The starting design is a 66-residue minibinder that lays two helices and an N-terminal loop against a bacterial B12-binding domain-containing protein.

Target: MAERMPRILLAKLGHGHKEALLNLAKRLGDAGFEIVYTELEDPQAIVGTAIQESVDHIGITVLEDGDIGPVEQIKNFLDDGEESHITIAVGGLIEREQLEELKGMGVDACFPRGTSFDELIRWAQENIASRGPTSLQGK

Starting design: SRIRPDESPEENIRRLLKGLSLMFAWYLEGERNPKKLSAAERERRLRIFLDFARSTGEKLREVLAQ

Co-folded model of the target and the binder:
Amino acid sequence: MAERMPRILLAKLGHGHKEALLNLAKRLGDAGFEIVYTELEDPQAIVGTAIQESVDHIGITVLEDGDIGPVEQIKNFLDDGEESHITIAVGGLIEREQLEELKGMGVDACFPRGTSFDELIRWAQENIASRGPTSLQGK
Amino acid sequence: SRIRPDESPEENIRRLLKGLSLMFAWYLEGERNPKKLSAAERERRLRIFLDFARSTGEKLREVLAQ
């Protein structure tokens, strides 16, 4: 049976690096993911978009002047809405101290500053799968 | 298309309405606290919500046409 492509919502917190984000989106697309890109940074808006688009994963890139506080709110909105099957990964300009904070928020992965796109794509290929009737249900 | 053909029509409708409800709550939060947001930011949130609502309606129409 044909499998639908896993769908990723790419979101950002902060400013700058738009070409790099679009390049990441293109490379993820080339790797077999359907990419939804959003400029929205408010947690409810990000989660609303993720639900509307029926994504399997939210990839959050922290950029210049970005704060990781919204990540916890995004996780909370997903849990409260019974959408915990949507996984979260956080990367970008992440300092060592922030990695521990992110792990405490219950995200599924966090990637320190300097993680290559190849490493991110490999993680996505190994860890993000689509949901729905085209997958093996009841197992 | 962003509707999921692997979901039943009922599941698609419920998911779309859940997303819209969350976006509406986000918009209303801004309206209930007018001193917290500039007039420009409140207008931005309205435009985002209205575009989201329009997109939801288009997707619902697509689901109901199946």
């Amino acid at each position: 049976m044909a499998e639908r492509m896993p769908r990723i919502l790419l979101a950002k917190l902060g400013h700058g690096h738009k070409e790099a984000l679009l390049n990441l989106a293109k490379r993820l697309g080339d790797a077999g993911f359907e990419i939804v890109y959003t400029e929205l940074e408010d947690p409810q808006a990000i989660v609303g978009t993720a639900i509307q688009e029926s994504v399997d994963h939210i990839g959050i890139t922290v950029l210049e002047d970005g704060d990781i506080g919204p990540v916890e709110q995004i996780k909370n909105f997903l849990d409260d809405g019974e959408e915990s099957h949507i996984t979260i990964a956080v990367g970008g300009l992440i300092e060592r101290e922030q990695l521990e904070e992110l792990k405490g928020m219950g995200v599924d992965a966090c990637f320190p500053r300097g993680t290559s796109f190849d490493e991110l794509i490999r993680w996505a290929q190994e860890n993000i799968a689509s949901r729905g009737p085209t997958s093996l249900q009841g197992k | 298309s962003r509707i999921r053909p692997d979901e039943s029509p009922e599941e698609n409708i419920r998911r779309l309405l859940k997303g819209l409800s969350l976006m509406f709550a986000w918009y209303l939060e801004g309206e209930r606290n007018p001193k917290k947001l500039s007039a420009a930011e409140r207008e931005r949130r309205l435009r985002i919500f209205l575009d989201f609502a329009r997109s939801t309606g288009e997707k619902l129409r697509e689901v109901l046409a199946q």

All structures and binding effects described here are computed, and none has been measured.

The binder sits mainly on the target helix that runs through Q44, A45, G48, I51 and Q52. Its first helix contributes R15, K18, L22, M23 and W26, while its second gathers F52, T56 and K59 around target Q52. Salt bridges link binder K18, R45 and K59 to target E83, D42 and E53, respectively.

The first mutant, M23F, scores far below the starting design. Binder M23 rests on target A45 and G48, and phenylalanine keeps both while reaching target L40. Nearby, binder W26 loses target Q44. A rigid ring may disturb its neighbours, though the contacts hardly explain so large a drop.

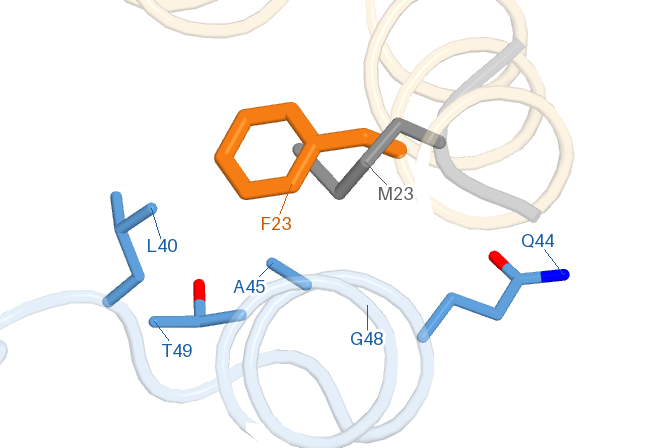
M23F beside target L40, A45 and G48, with the old side chain gray, the new one orange and target residues blue. The close-ups each come from a single predicted structure, whose polar contacts are dashed; the text goes by what most predictions agree on, which may be fewer bonds.

With R4K+M23R+F52R+S55E, computed binding goes down sharply. Binder R4 had hydrogen-bonded to target S54, while M23 and F52 covered the target helix around G48. The mutant cannot be placed reliably. Burying two arginines there is plausibly costly, but no single swap can be blamed.

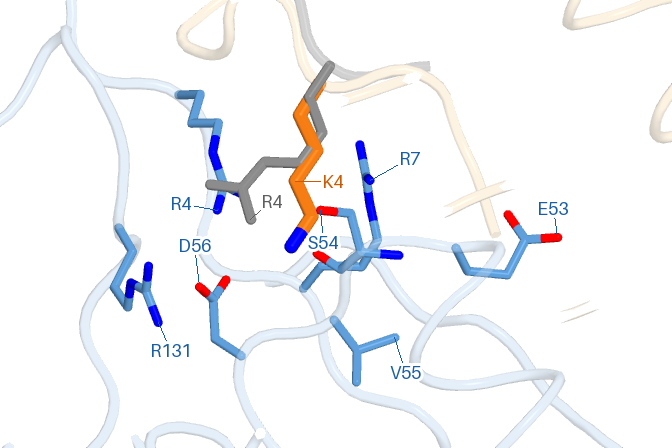
R4K, laid onto the earlier design's pose, near target R4, R7, S54 and D56.

E29R, in the first helix, makes a poorer predicted binder. The glutamate only grazes target Q44, whereas arginine hydrogen-bonds to it and pairs with target D42. However, binder R45 loses its own bridge to D42, and binder M23 and W26 lose some packing. The new contacts seem to come at the expense of established ones.

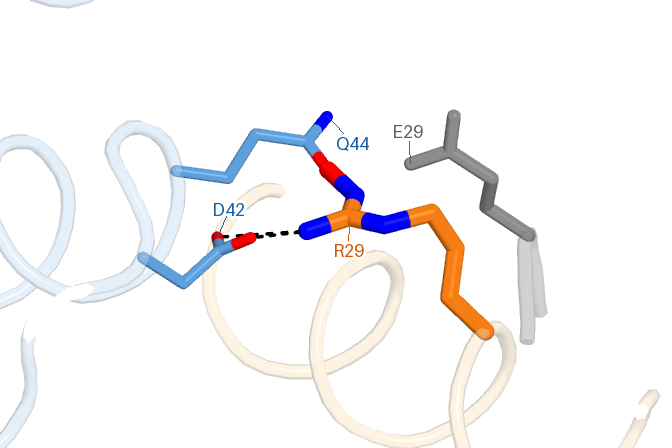
E29R with target D42 and Q44.

Under S1Y+L22N, the modelled interface deteriorates badly. The terminal tyrosine makes only a glancing contact. Binder L22 had nestled against target Q44, V47, G48 and F77, and asparagine retains just G48. A polar amide is probably a poor match for this largely nonpolar patch, although the swaps are not separated.

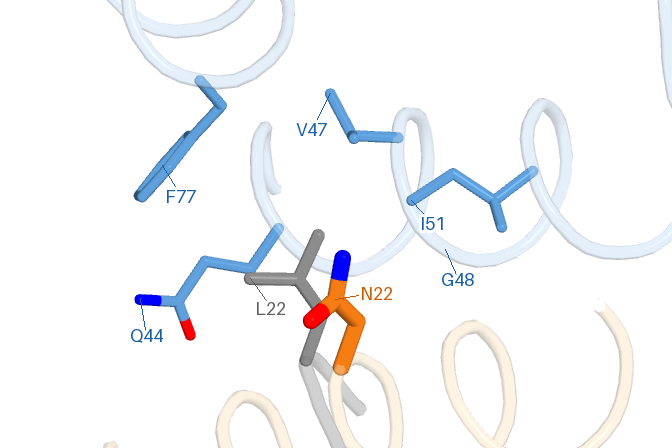
L22N facing target Q44, V47, G48 and F77.

L22V+F52V scores about level with the start. Binder V22 still meets target Q44 and G48, and binder V52 keeps target Q52 while giving up the ring's contacts with G48 and T49. Smaller hydrophobic side chains appear sufficient here, but the starting design remains the running best.

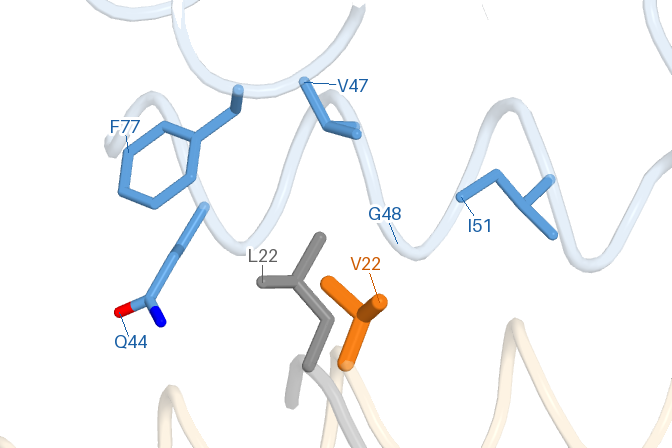
L22V against target Q44, V47, G48 and F77.

W26Q+K59T is a far poorer predicted binder, with no dependable placement on the target. Binder W26 had spread across target D42, Q44 and A45, and binder K59 had paired with target E53. The swaps may loosen both ends of the grip on the target helix at once.

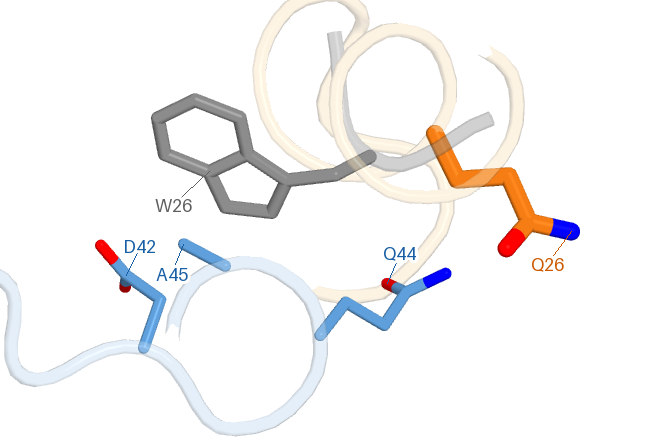
W26Q, overlaid on the earlier design's pose, with target D42, Q44 and A45.

D6W+F52S leaves computed binding essentially unchanged and is not kept. In the binder's loop, tryptophan trades a salt bridge to target R4 for packing against that residue and target G132. In the second helix, serine gives up the ring's packing but hydrogen-bonds to target Q52. Either both swaps are mild or their effects cancel.

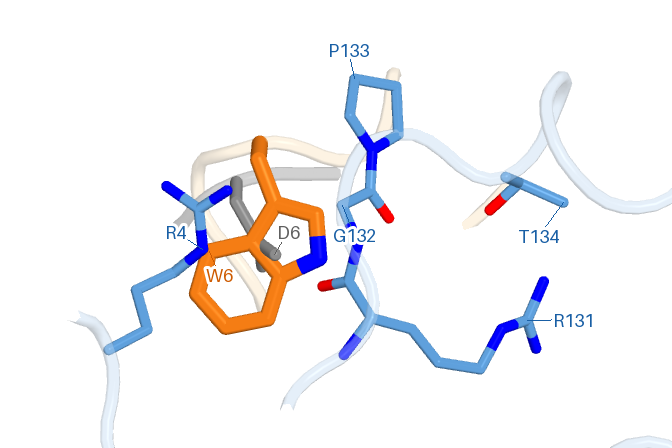
D6W near target R4, G132 and P133.

With K59H, computed binding goes up, and this mutant becomes the running best. Histidine stays against target Q52 but loses the salt bridge to target E53. Elsewhere, binder R4 gains a bridge to target D56 and binder R44 to target D42, while binder L22 and W26 shed some packing. The benefit may come from these distant adjustments, since the local contacts do not explain it.

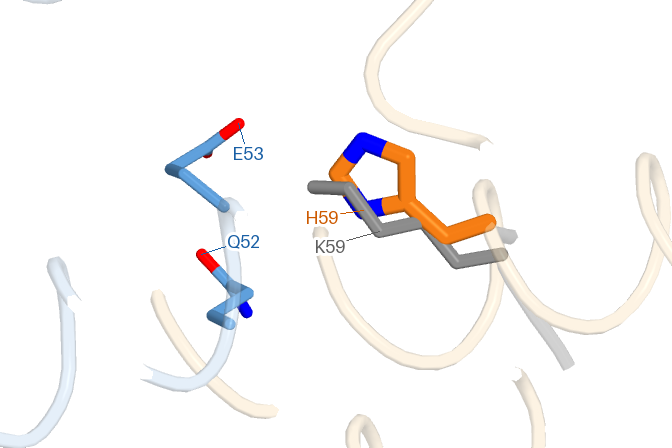
K59H beside target Q52 and E53.

E7Q+R15A+K18V+T56I scores below the K59H design. Binder R15 and K18 had both leaned on target I51 and hydrogen-bonded to the target backbone, with K18 also bridging to target E83. Their short replacements scarcely reach. The swaps at binder positions 7 and 56 remove hydrogen bonds to target S54 and Q52. The binder shifts and its R4 picks up target E83, perhaps cushioning the loss.

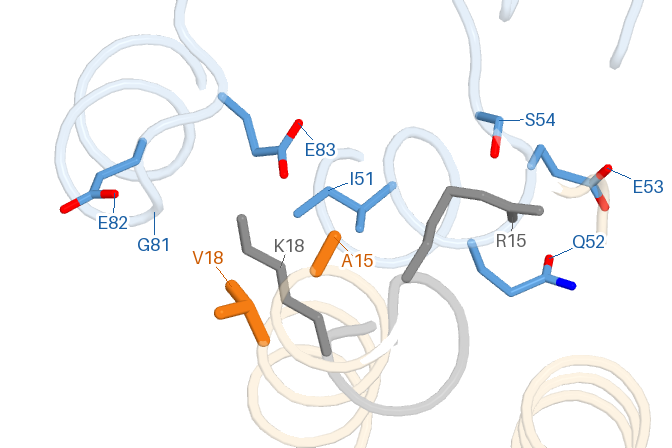
R15A and K18V with target I51, Q52, G81 and E83.

S55D, in the second helix, sends computed binding down. Serine and aspartate alike only brush target Q52, and the scattered changes elsewhere offer no clear explanation. One possibility is that a carboxylate at the interface edge gives up water without finding a positive partner.

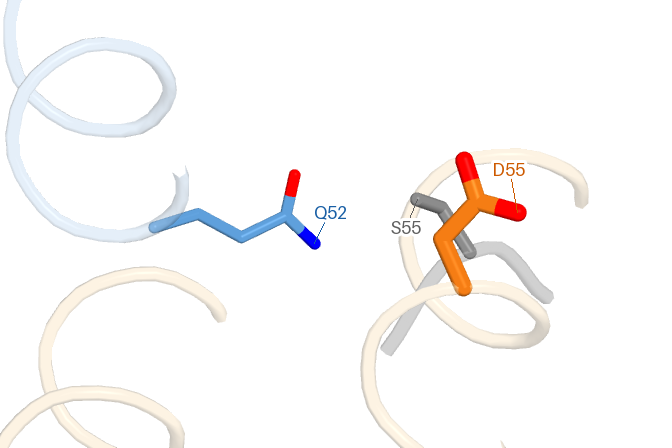
S55D next to target Q52.

With E7L+N12Q, the modelled interface improves, and both swaps join K59H in the running best. Leucine drops the loop glutamate's hydrogen bond to target S54, and binder position 12 has no lasting contact before or after. The effect looks indirect: binder R15 leaves target I51 for a salt bridge with target E83, and binder L16 settles against target Q52.

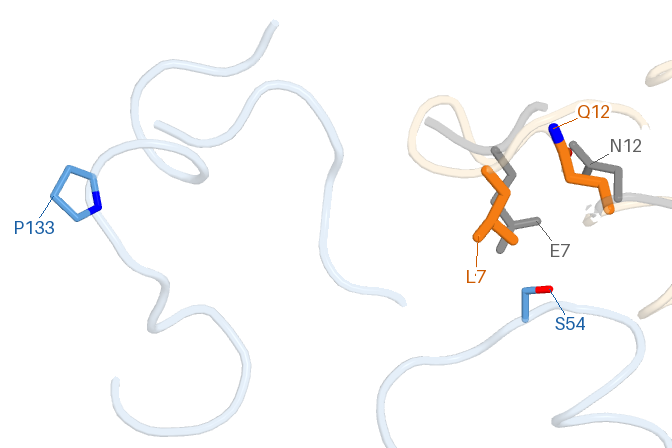
E7L and N12Q with target S54 and P133.

E11I+L22V+F52V+H59K is a better predicted binder and becomes the running best. Binder E11 had no stable partner, whereas isoleucine finds a nonpolar one in target L136. Binder V22 meets target Q44 and G48 in place of V47, binder V52 keeps only target Q52, and the restored lysine bridges to target E53 again. The valine pair was neutral earlier, which makes I11 an appealing explanation, but no mutant isolates it.

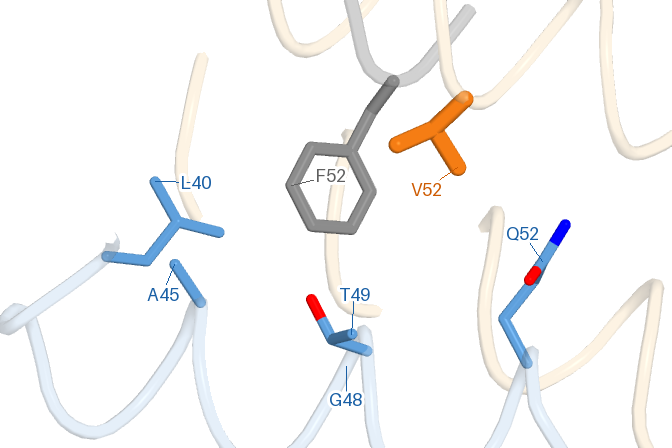
F52V near target G48, T49 and Q52.

M23R+T56I scores far below this running best. Arginine keeps methionine's contacts with target A45 and G48 and adds a hydrogen bond to target T49, yet its charge has no acidic partner. Isoleucine replaces threonine's hydrogen bond to target Q52 with simple packing. Either mismatch could contribute, as could the loss of binder I48's contact with target L40.

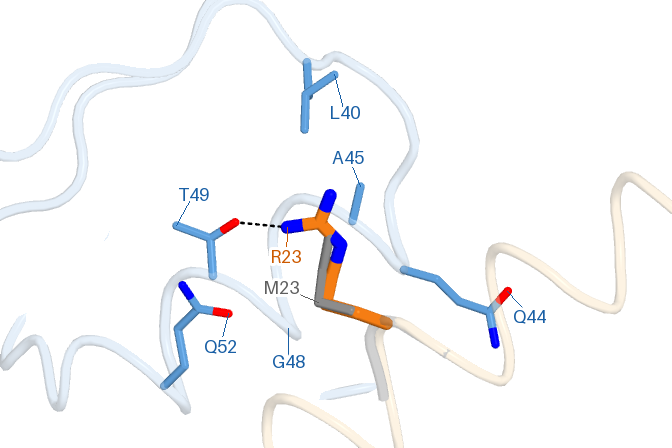
M23R among target A45, G48 and T49.

R15A alone sends computed binding steeply down, leaving no trustworthy bound arrangement. Binder R15 had laid its long side chain on target I51 and paired its charged tip with target E83. Alanine can do neither, which suggests that this arginine is an anchor.

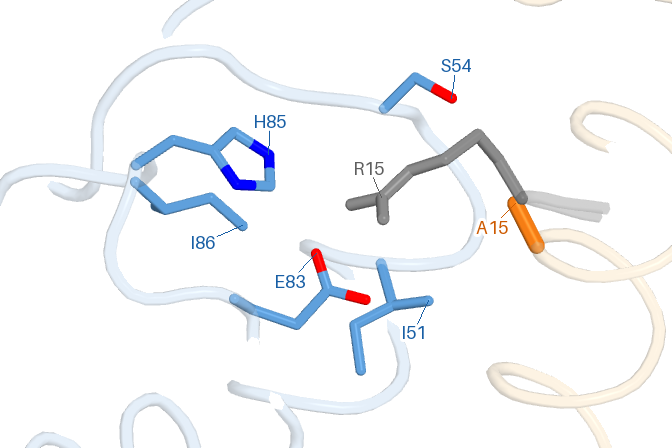
R15A facing target I51, S54 and E83.

I3L scores about the same as the running best and is not carried forward. Both side chains merely skim target R7 from the binder's loop, so exchanging one isomer for the other has little to disturb.

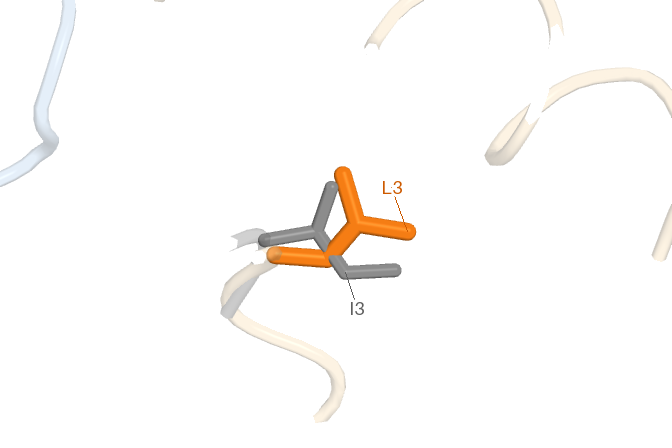
I3L, with no target residue near enough to be drawn.

With L16E+L20I, the modelled interface deteriorates severely. Binder position 16 goes from packing against target Q52 to hydrogen-bonding with it, and position 20 loses its faint touch there. Binder R15 also comes off target I51, and binder R4 loses target D56. Placing a charge where leucine packed is a plausible cause, though I20 could also unsettle the first helix.

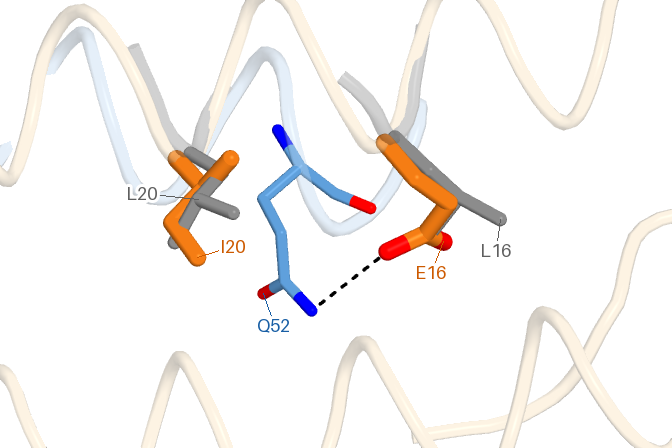
L16E and L20I around target Q52.

M23F, now made on the running best, leaves computed binding about where it was and is not kept. The ring holds target A45 and G48 and adds T49, while binder R45 loses its bridge to target D42. The same swap was very costly in the starting design. Perhaps shrinking binder F52 to valine has made room, since both rings reach for target G48, although other positions differ too.

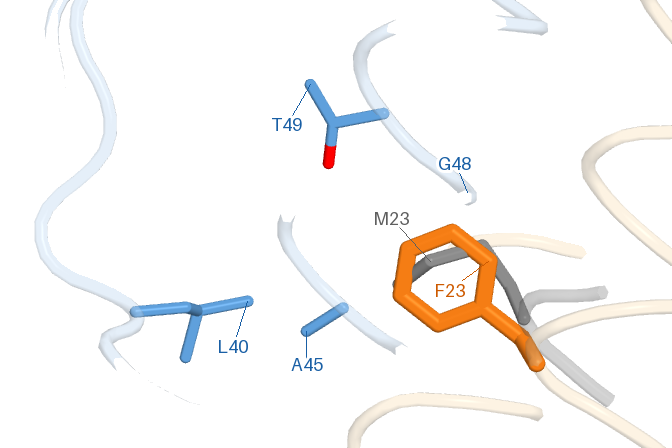
M23F with target L40, A45, G48 and T49.

The best design overall therefore carries E7L+E11I+N12Q+L22V+F52V, with position 59 back to lysine. It is a far better predicted binder than the start, and its interface is modelled with confidence.

Final design: SRIRPDLSPEIQIRRLLKGLSVMFAWYLEGERNPKKLSAAERERRLRIFLDVARSTGEKLREVLAQ

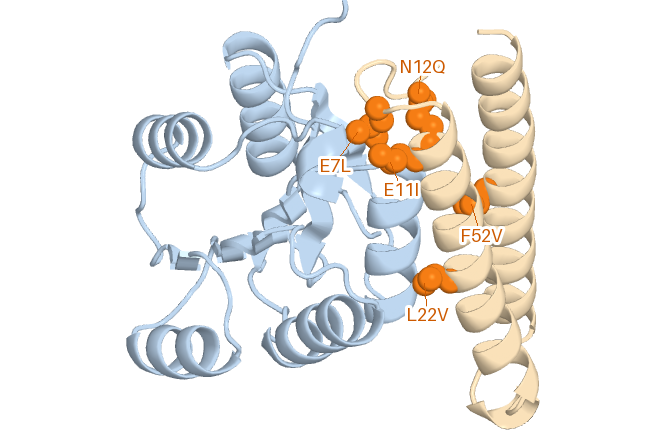
The final complex, with the target pale blue, the binder pale orange and side chains that differ from the start as orange spheres.

Against this target, the predictions favor a nonpolar centre flanked by well-placed charges. Binder position 15 has the clearest requirement, an arginine spanning target I51 and E83, and K18 works the same patch. The centre suits a hydrophobic residue at binder position 22, methionine at 23 (or phenylalanine in some surroundings) and tryptophan at 26, with valine sufficient at 22 and 52. Target Q52 is surrounded by binder L16 and V52 for packing and S55, T56 and K59 for hydrogen bonds. At the edges, binder I11 meets target L136, and binder R4, R45 and K59 pair with target D56, D42 and E53.

The predictions disfavor trimming binder R15, adding aspartate at 55 or placing arginine at 29. Combined swaps also argue against charges at binder positions 16 and 23 and polar amides at 22 and 26. An extra hydrogen bond or salt bridge is not expected to help much if it displaces packing that is already there.